Engineer: The target is CoA pyrophosphatase from an unclassified Arthrobacter, possibly just one domain of it: MTLRAAAVLVVLTDTPHGPAALITERAPDLTHYPGQLVFPGGAADAGDQNAVATALREACEETGLDSGSVHILGRLPAIALPESGFLLTPVLAWSAKPLFTGTLNMAEVTRLITLPLSPGEGIKQWTAEPASETGISANDRAAAPGAISQTILELLRGMLLGTGETRISED

The starting design is a 63-residue minibinder: DEKYIKKVGKKYRKPFQEFIENLKKELRELEKKKGGTEEDKEKIFKKYGKEFDKIMEEMKKEL

Modelled complex:
Amino acid sequence: MTLRAAAVLVVLTDTPHGPAALITERAPDLTHYPGQLVFPGGAADAGDQNAVATALREACEETGLDSGSVHILGRLPAIALPESGFLLTPVLAWSAKPLFTGTLNMAEVTRLITLPLSPGEGIKQWTAEPASETGISANDRAAAPGAISQTILELLRGMLLGTGETRISED
Amino acid sequence: DEKYIKKVGKKYRKPFQEFIENLKKELRELEKKKGGTEEDKEKIFKKYGKEFDKIMEEMKKEL
Repeated sequence: MTLRAAAVLVVLTDTPHGPAALITERAPDLTHYPGQLVFPGGAADAGDQNAVATALREACEETGLDSGSVHILGRLPAIALPESGFLLTPVLAWSAKPLFTGTLNMAEVTRLITLPLSPGEGIKQWTAEPASETGISANDRAAAPGAISQTILELLRGMLLGTGETRISED
Repeated sequence: DEKYIKKVGKKYRKPFQEFIENLKKELRELEKKKGGTEEDKEKIFKKYGKEFDKIMEEMKKEL
């Protein structure tokens, strides 16, 4: 059986709290992963030239991200998801300041979050900074990354945190 | 295993952080000089894309 191609876009940016990633909260009425924090993305379409194209298209559709405001770094190792039938490619990007020319697709995404990679910032409470605010308050809601998102986050935390030896759980 | 994945990422931390800092530095310098043409940006990302791919190829062997 051949796994179907999928991609997610992982946009890294710097914040006053350290490196952070853009992540979405899925709408609660979706069939798969309702209410979980997931990176924007989806299945490849026939017109996608590669995983980068898939990731950018889905991110723009879901969040209104201006693809010109991010720079593609490359692909992280693909994750096989045999239970769902996907081979998922995380596409890593960098932005000094992500810009949004569109709006959130509220049918698919409840909110967009700039998630600090620091363990103390990213576990308990999330702060949303959408391009187009719809009145959803991040202060009263707790959502968690799904298993796939958490795998990607842990790899990023390993590569990006601990500029000399963080005292938190590194040891 | 999340602890193992984090340990693999930590093994490549130094080369990855150097890659990111050097890339950010070159992008800032390009912006200061002329705001960066598409061709100039493509050259920068092509140069650093090879380094990124080398890091990922080695890391993939451990995942």

Where does it sit?

Analyst: Its two helices cover the target's strand residues H71 to R75, L92 and W94, loop residues L76 and P77, and the helical stretch from Q150 to L161. They also reach the target's D14. Every structure and outcome here is computed rather than measured, with binding changes reflecting how a structure prediction model scores each variant's interface.

Engineer: The first trial is F16H. The binder's F16, in helix 1, rests against the target's L92, M159 and L160. What happens?

Analyst: It is predicted to diminish binding sharply, and no reliable pose emerges. Histidine is smaller and more polar than phenylalanine, so it probably suits this hydrophobic patch poorly.

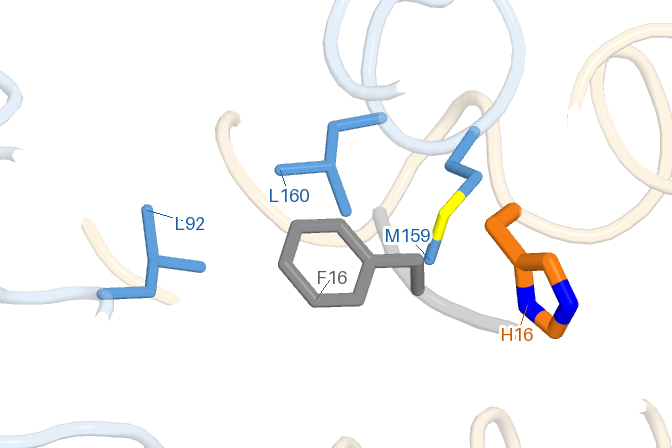
F16H beside target L92, M159 and L160, with the old side chain gray, the new one orange and target residues blue. Only one of the repeated predictions is pictured each time, with dashes for its possible hydrogen bonds; the text counts only contacts that most of the models share.

Engineer: What about R13K+K24R? R13 hydrogen-bonds to the target backbone at G158 and L161, while K24 forms a salt bridge with target D14 and lies against W94.

Analyst: The pair is predicted to bind far worse, with no dependable placement. Both charges are preserved, which suggests that shape or hydrogen-bond geometry matters at one or both positions.

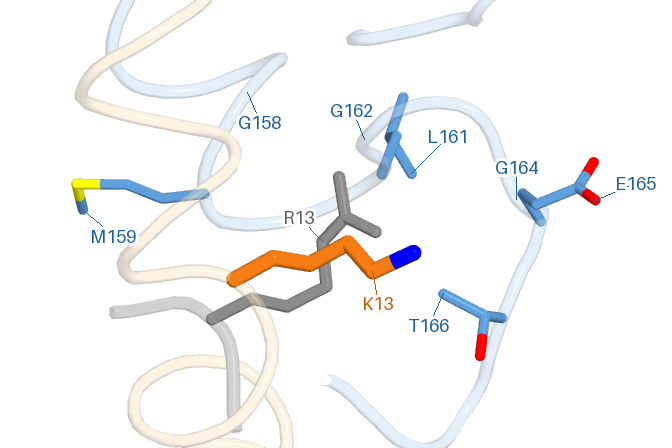
R13K near target G158, M159, L161 and G162.

Engineer: Next is K6E+F45L+K60I. K6 grazes target E154, R157 and G158. In helix 2, F45 meets target H71 and K60 brushes P77.

Analyst: This is expected to reduce affinity. L45 still meets H71, as the binder's K41 now does, and I60 settles against P77. Placing E6 near the acidic E154 or losing the ring at 45 could be responsible, but their effects can't be separated.

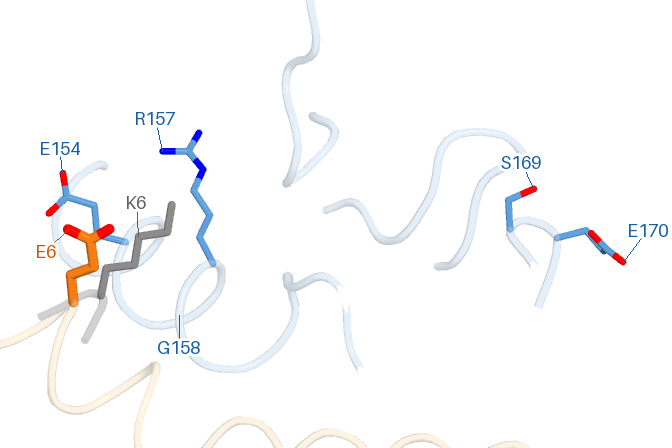
K6E near target E154, R157 and G158.

Engineer: And R13L alone? Besides its hydrogen bonds, R13 lies against target M159, L161 and G162.

Analyst: That substitution is predicted to be very harmful, and the pose becomes uncertain. Leucine's side chain is shorter and cannot donate hydrogen bonds, so it likely fails to engage the backbone at the end of the target helix.

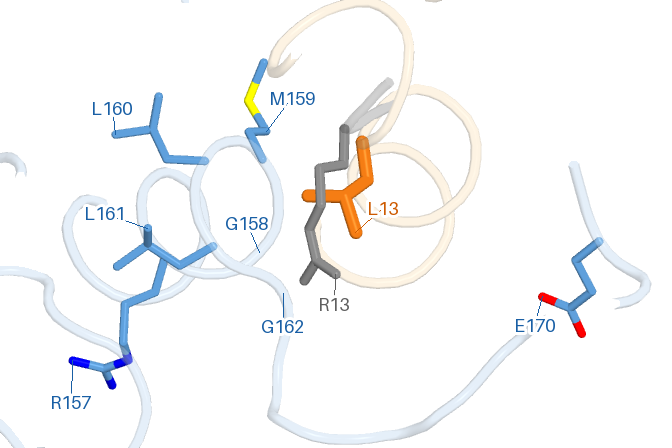
R13L near target G158, M159, L161 and G162.

Engineer: K24E+M56Q changes the lysine paired with target D14 and a helix 2 methionine touching target L76. How does it fare?

Analyst: By the score it is far inferior, and its contacts are unreliable. E24 may repel D14, and Q56 brings a polar amide to a hydrophobic contact. Either could contribute.

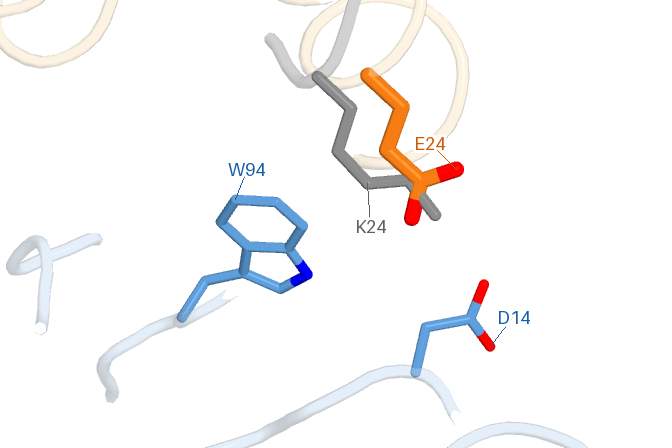
K24E beside target D14 and W94.

Engineer: What does L23G do? L23, in helix 1, only skims target L73.

Analyst: It is predicted to diminish binding. G23 has no consistent contact with the target. Glycine also favors helices less than leucine does, so part of the cost may lie in the binder's own fold.

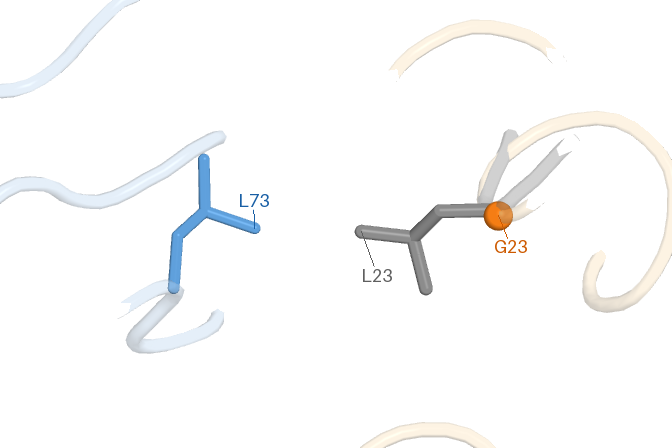
L23G beside target L73.

Engineer: Take R13T+K24L+M56V. These positions contact the target's helix end, D14 and W94, and L76, respectively.

Analyst: The combination is expected to reduce affinity greatly, and the binder has no trustworthy pose. It removes two long polar side chains and puts beta-branched residues into both helices. Any of those changes might matter.

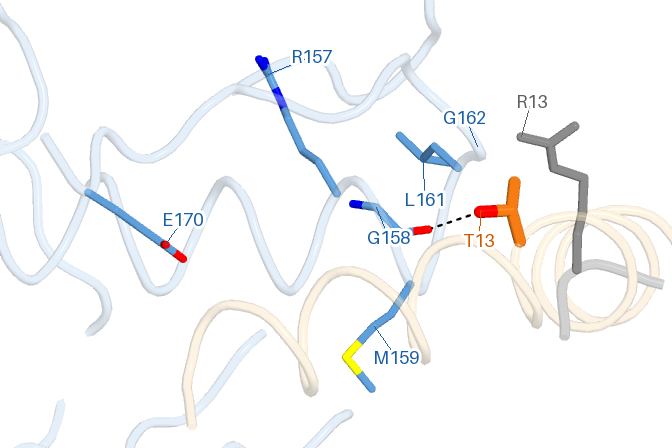
R13T near target G158, M159, L161 and G162.

Engineer: How about E2P+R13Y+K60L? E2 lies against target Q150 and the like-charged E154, R13 bonds to the target backbone, and K60 grazes P77.

Analyst: This variant is predicted to bind worse. Y13 covers target M159 through G162 without arginine's hydrogen bonds, and the binder's Q17 loses its bond to the L160 backbone. P2 hardly reaches E154, while L60 rests on P77. The packing probably doesn't repay the lost bonds, though no substitution is isolated.

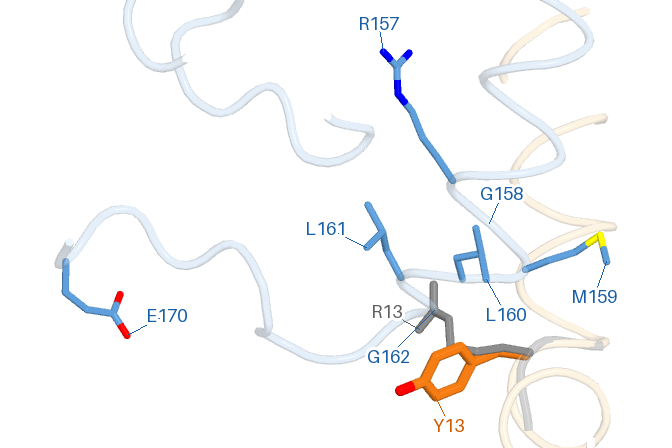
R13Y near target M159, L160, L161 and G162.

Engineer: And L27K? L27, in helix 1, makes only glancing contact with target H71.

Analyst: It is predicted to be strongly harmful, leaving the placement unresolved. So faint a contact doesn't explain that. Perhaps L27 supports packing between the binder's helices, where a charge would fit poorly.

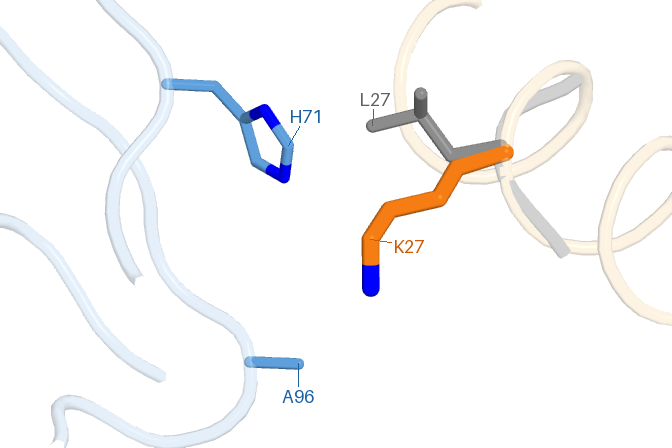
L27K laid onto the earlier design's pose, near target H71 and A96.

Engineer: Next comes K6R. K6, in helix 1, lightly touches target E154, R157 and G158.

Analyst: This is predicted to boost binding. R6 forms a salt bridge with E154 and lies against R157, probably because arginine's longer reach and broad charged tip engage the carboxylate more readily. The K6R variant replaces the starting design as the incumbent, the design that trials build on and are compared with.

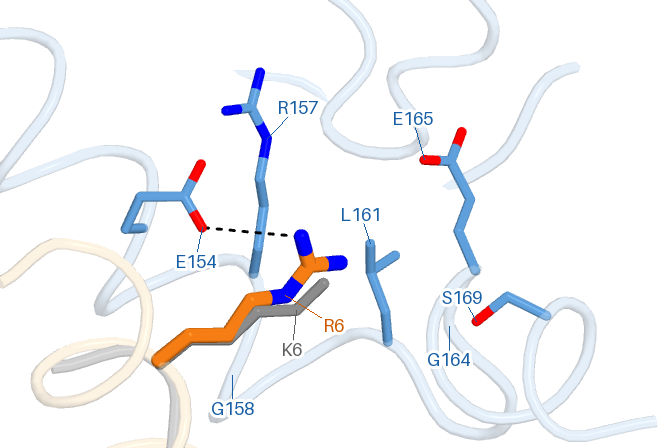
K6R near target E154, R157 and G158.

Engineer: What of K24L+F52M? K24 pairs with target D14, and F52, in helix 2, spans target L73, G74, R75 and L92.

Analyst: It is predicted to bind much worse than the incumbent. L24 keeps the W94 contact but loses the salt bridge, and M52 retains only G74 and L92. Both losses plausibly count, even though the binder's M56 gains contact with M159.

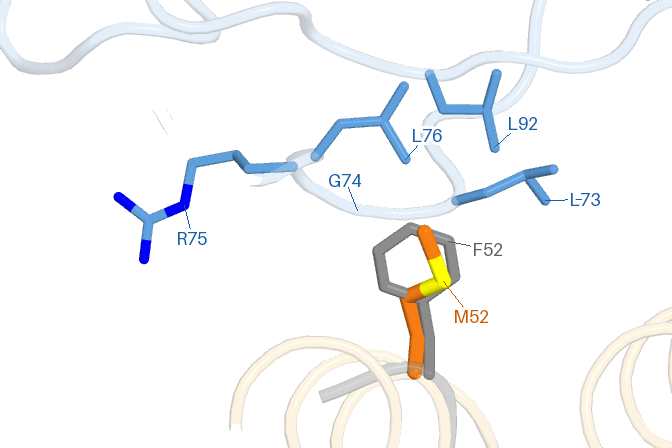
F52M beside target L73, G74, R75 and L92.

Engineer: And F45L+M59A? F45 meets target H71, and M59, also in helix 2, touches target P77, L155 and M159.

Analyst: Together they are expected to reduce affinity severely, and no clear pose remains. Both shrink hydrophobic side chains, which may loosen helix 2 at two separate points.

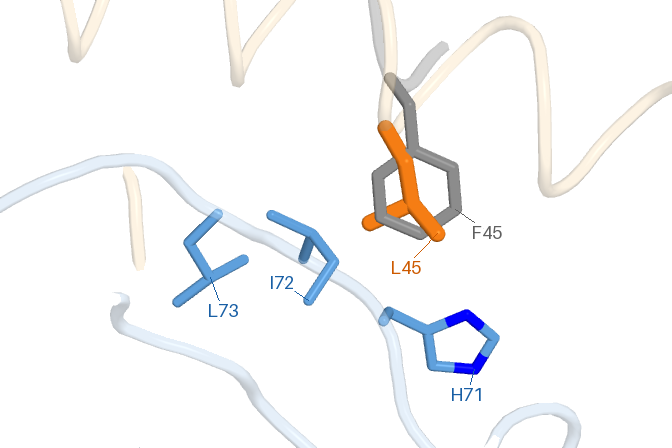
F45L beside target H71, I72 and L73.

Engineer: How does I5V do? I5, in helix 1, sits against target T151, E154 and L155.

Analyst: It is predicted to be harmless, with about the same score. V5 touches the same residues, so isoleucine's extra carbon seems dispensable. The binder's E2 no longer holds its charge close to E154, but the incumbent stays.

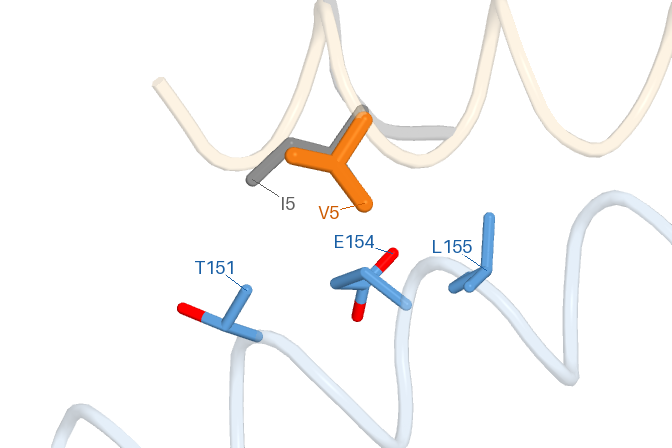
I5V beside target T151, E154 and L155.

Engineer: Then G9A. G9, in helix 1, just brushes target L155, G158 and M159.

Analyst: By the score, the alanine variant is inferior. A9 presses on L155 and G158, and M56 reaches M159, but the binder's K10 loses its backbone-to-backbone hydrogen bond with G158. The added methyl may hold the binder and target helices apart.

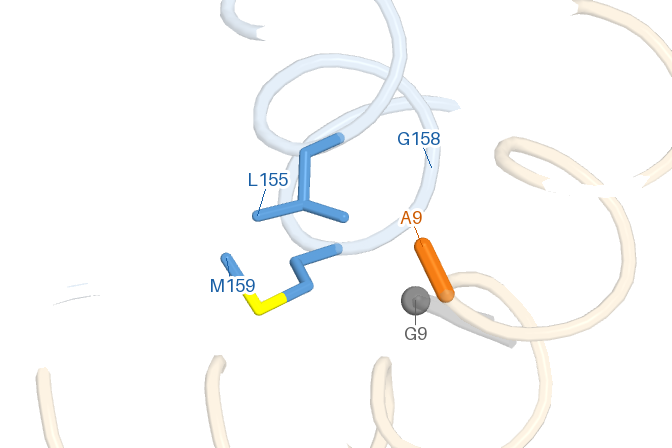
G9A beside target L155, G158 and M159.

Engineer: What about E2L+K10E? E2 touches target Q150 and the similarly charged E154, and K10 makes that backbone bond with G158.

Analyst: The pair is expected to enhance affinity. L2 lies against Q150, T151 and E154, while E10 touches G158 without the backbone bond. Trading charge repulsion for nonpolar packing is a plausible reason, though neither substitution is tested alone. Both join K6R in the incumbent.

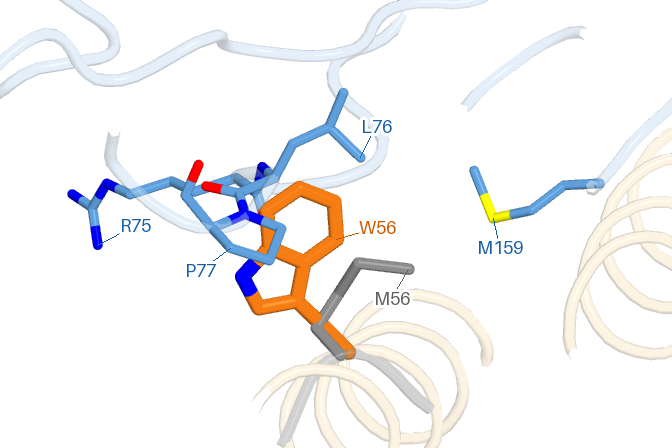
M56W laid onto the earlier design's pose, near target R75, L76, P77 and M159.

Engineer: One trial falls between G9A and that pair: M56W, made on the design carrying only K6R. M56 rests on target L76. How does it compare with that design?

Analyst: It is predicted to diminish binding drastically, with no credible pose, and it is not carried forward. Tryptophan may be too bulky here. Glutamine and valine also appear in poorly scoring combinations, consistent with a preference for a flexible, medium-sized hydrophobic side chain. The incumbent from here carries E2L+K6R+K10E.

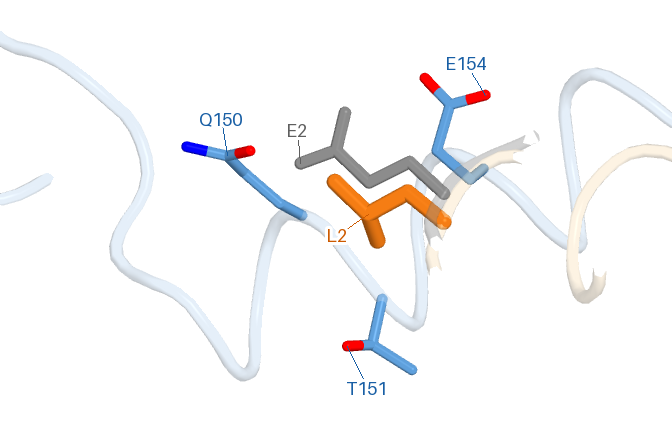
E2L beside target Q150, T151 and E154.

Engineer: Now G9A+K24E+K60I. G9 skims the target helix, K24 contacts target D14 and W94, and K60 now rests on P77.

Analyst: This set is predicted to be harmful. A9 meets L155 and G158, and I60 keeps P77, but E24 makes no lasting contact with the target. The lost salt bridge and crowding at position 9 are both likely contributors.

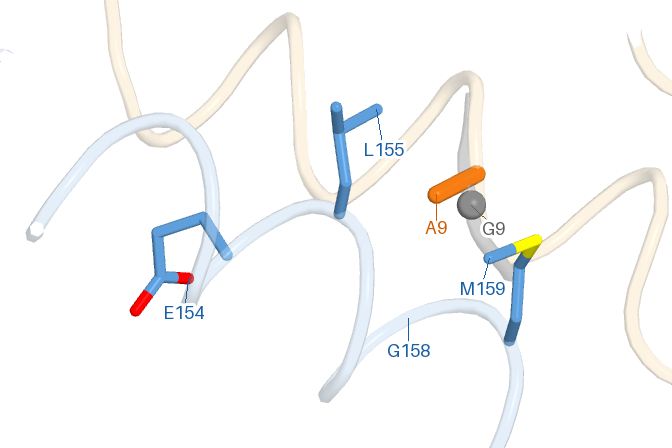
G9A near target E154, L155, G158 and M159.

Engineer: And L23Y+F45L+F52V? L23 grazes target L73, F45 covers H71 and L73, and F52 spans L73 to R75 and L92.

Analyst: That variant is predicted to bind worse. Y23 lies on L73 and hydrogen-bonds to the target's I72 backbone, while the binder's E10, L27 and M56 gain contacts with T163, H71 and R75, respectively. However, L45 and V52 scarcely reach the strand, and losing their rings probably outweighs those gains.

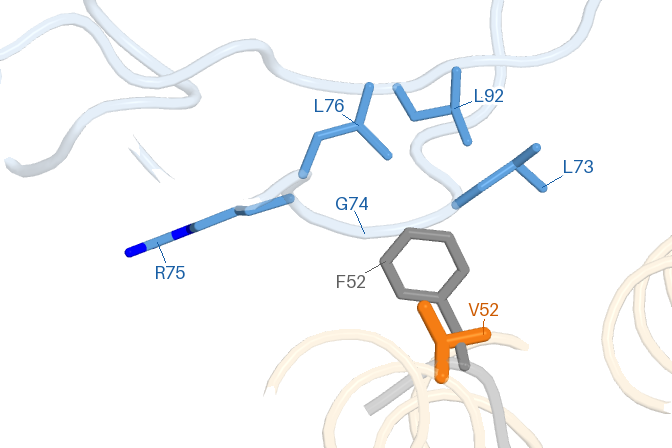
F52V beside target L73, G74, R75 and L92.

Engineer: What happens with I5V+F19L+E62D? I5 touches target T151, E154 and L155, and F19, also in helix 1, meets L73. E62, in helix 2, has no stable target contact.

Analyst: It is superior by the score and becomes the incumbent. V5 keeps the same partners, L19 only brushes L73, and D62 still has no stable contact. The binder's F45 gains W94 and F52 gains L76, while E10 loses G158 and M59 loses P77. A smaller residue at 19 may let the two rings settle more fully, but the credit can't be assigned to one substitution.

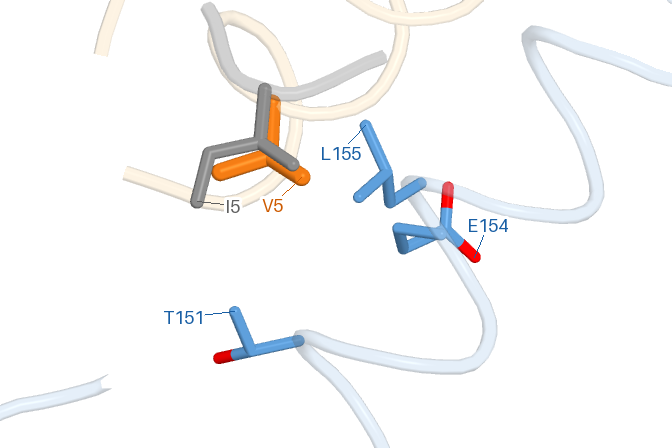
I5V next to target T151, E154 and L155.

Engineer: Which design is best overall?

Analyst: The one carrying E2L+I5V+K6R+K10E+F19L+E62D has a confidently modelled interface and is predicted to bind far better than the start: DLKYVRKVGEKYRKPFQELIENLKKELRELEKKKGGTEEDKEKIFKKYGKEFDKIMEEMKKDL

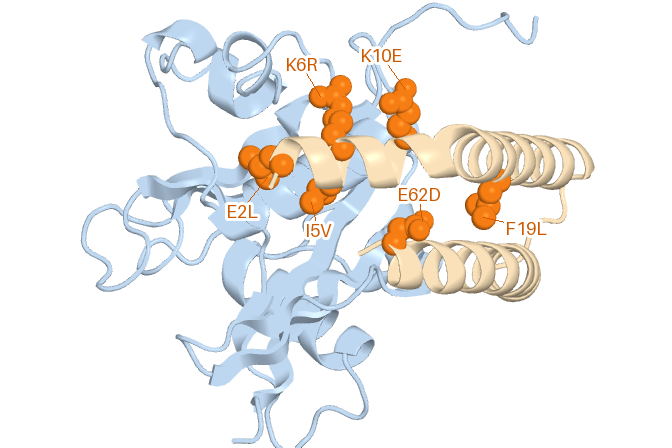
The final complex, with the target pale blue, the binder pale orange and side chains that differ from the start as orange spheres.

Engineer: So what does this target want from a binder?

Analyst: The predictions favor a hydrophobic center. The binder's F16 sits on target L92, M159 and L160, the rings of F45 and F52 cover the strands, M56 meets L76, and M59 meets L155 and M159. The evidence for positions 45, 52 and 59 comes only from combined substitutions.

Around that center, they favor positive partners for the target's acids, R6 for E154 and K24 for D14, with Q17 bonding to the L160 backbone. Arginine is preferred at 13, although in the final model it packs against M159 to L161 without its earlier hydrogen bonds. Along the target helix, they favor glycine at 9, valine or isoleucine at 5, and leucine at 2 together with E10, which hydrogen-bonds to target T163.

They argue against a polar residue at 16, extra bulk at 9 or 56, smaller side chains at 45 and 52, and acids facing D14 or E154. They also favor keeping the binder's L23 and L27, even though those leucines hardly touch the target.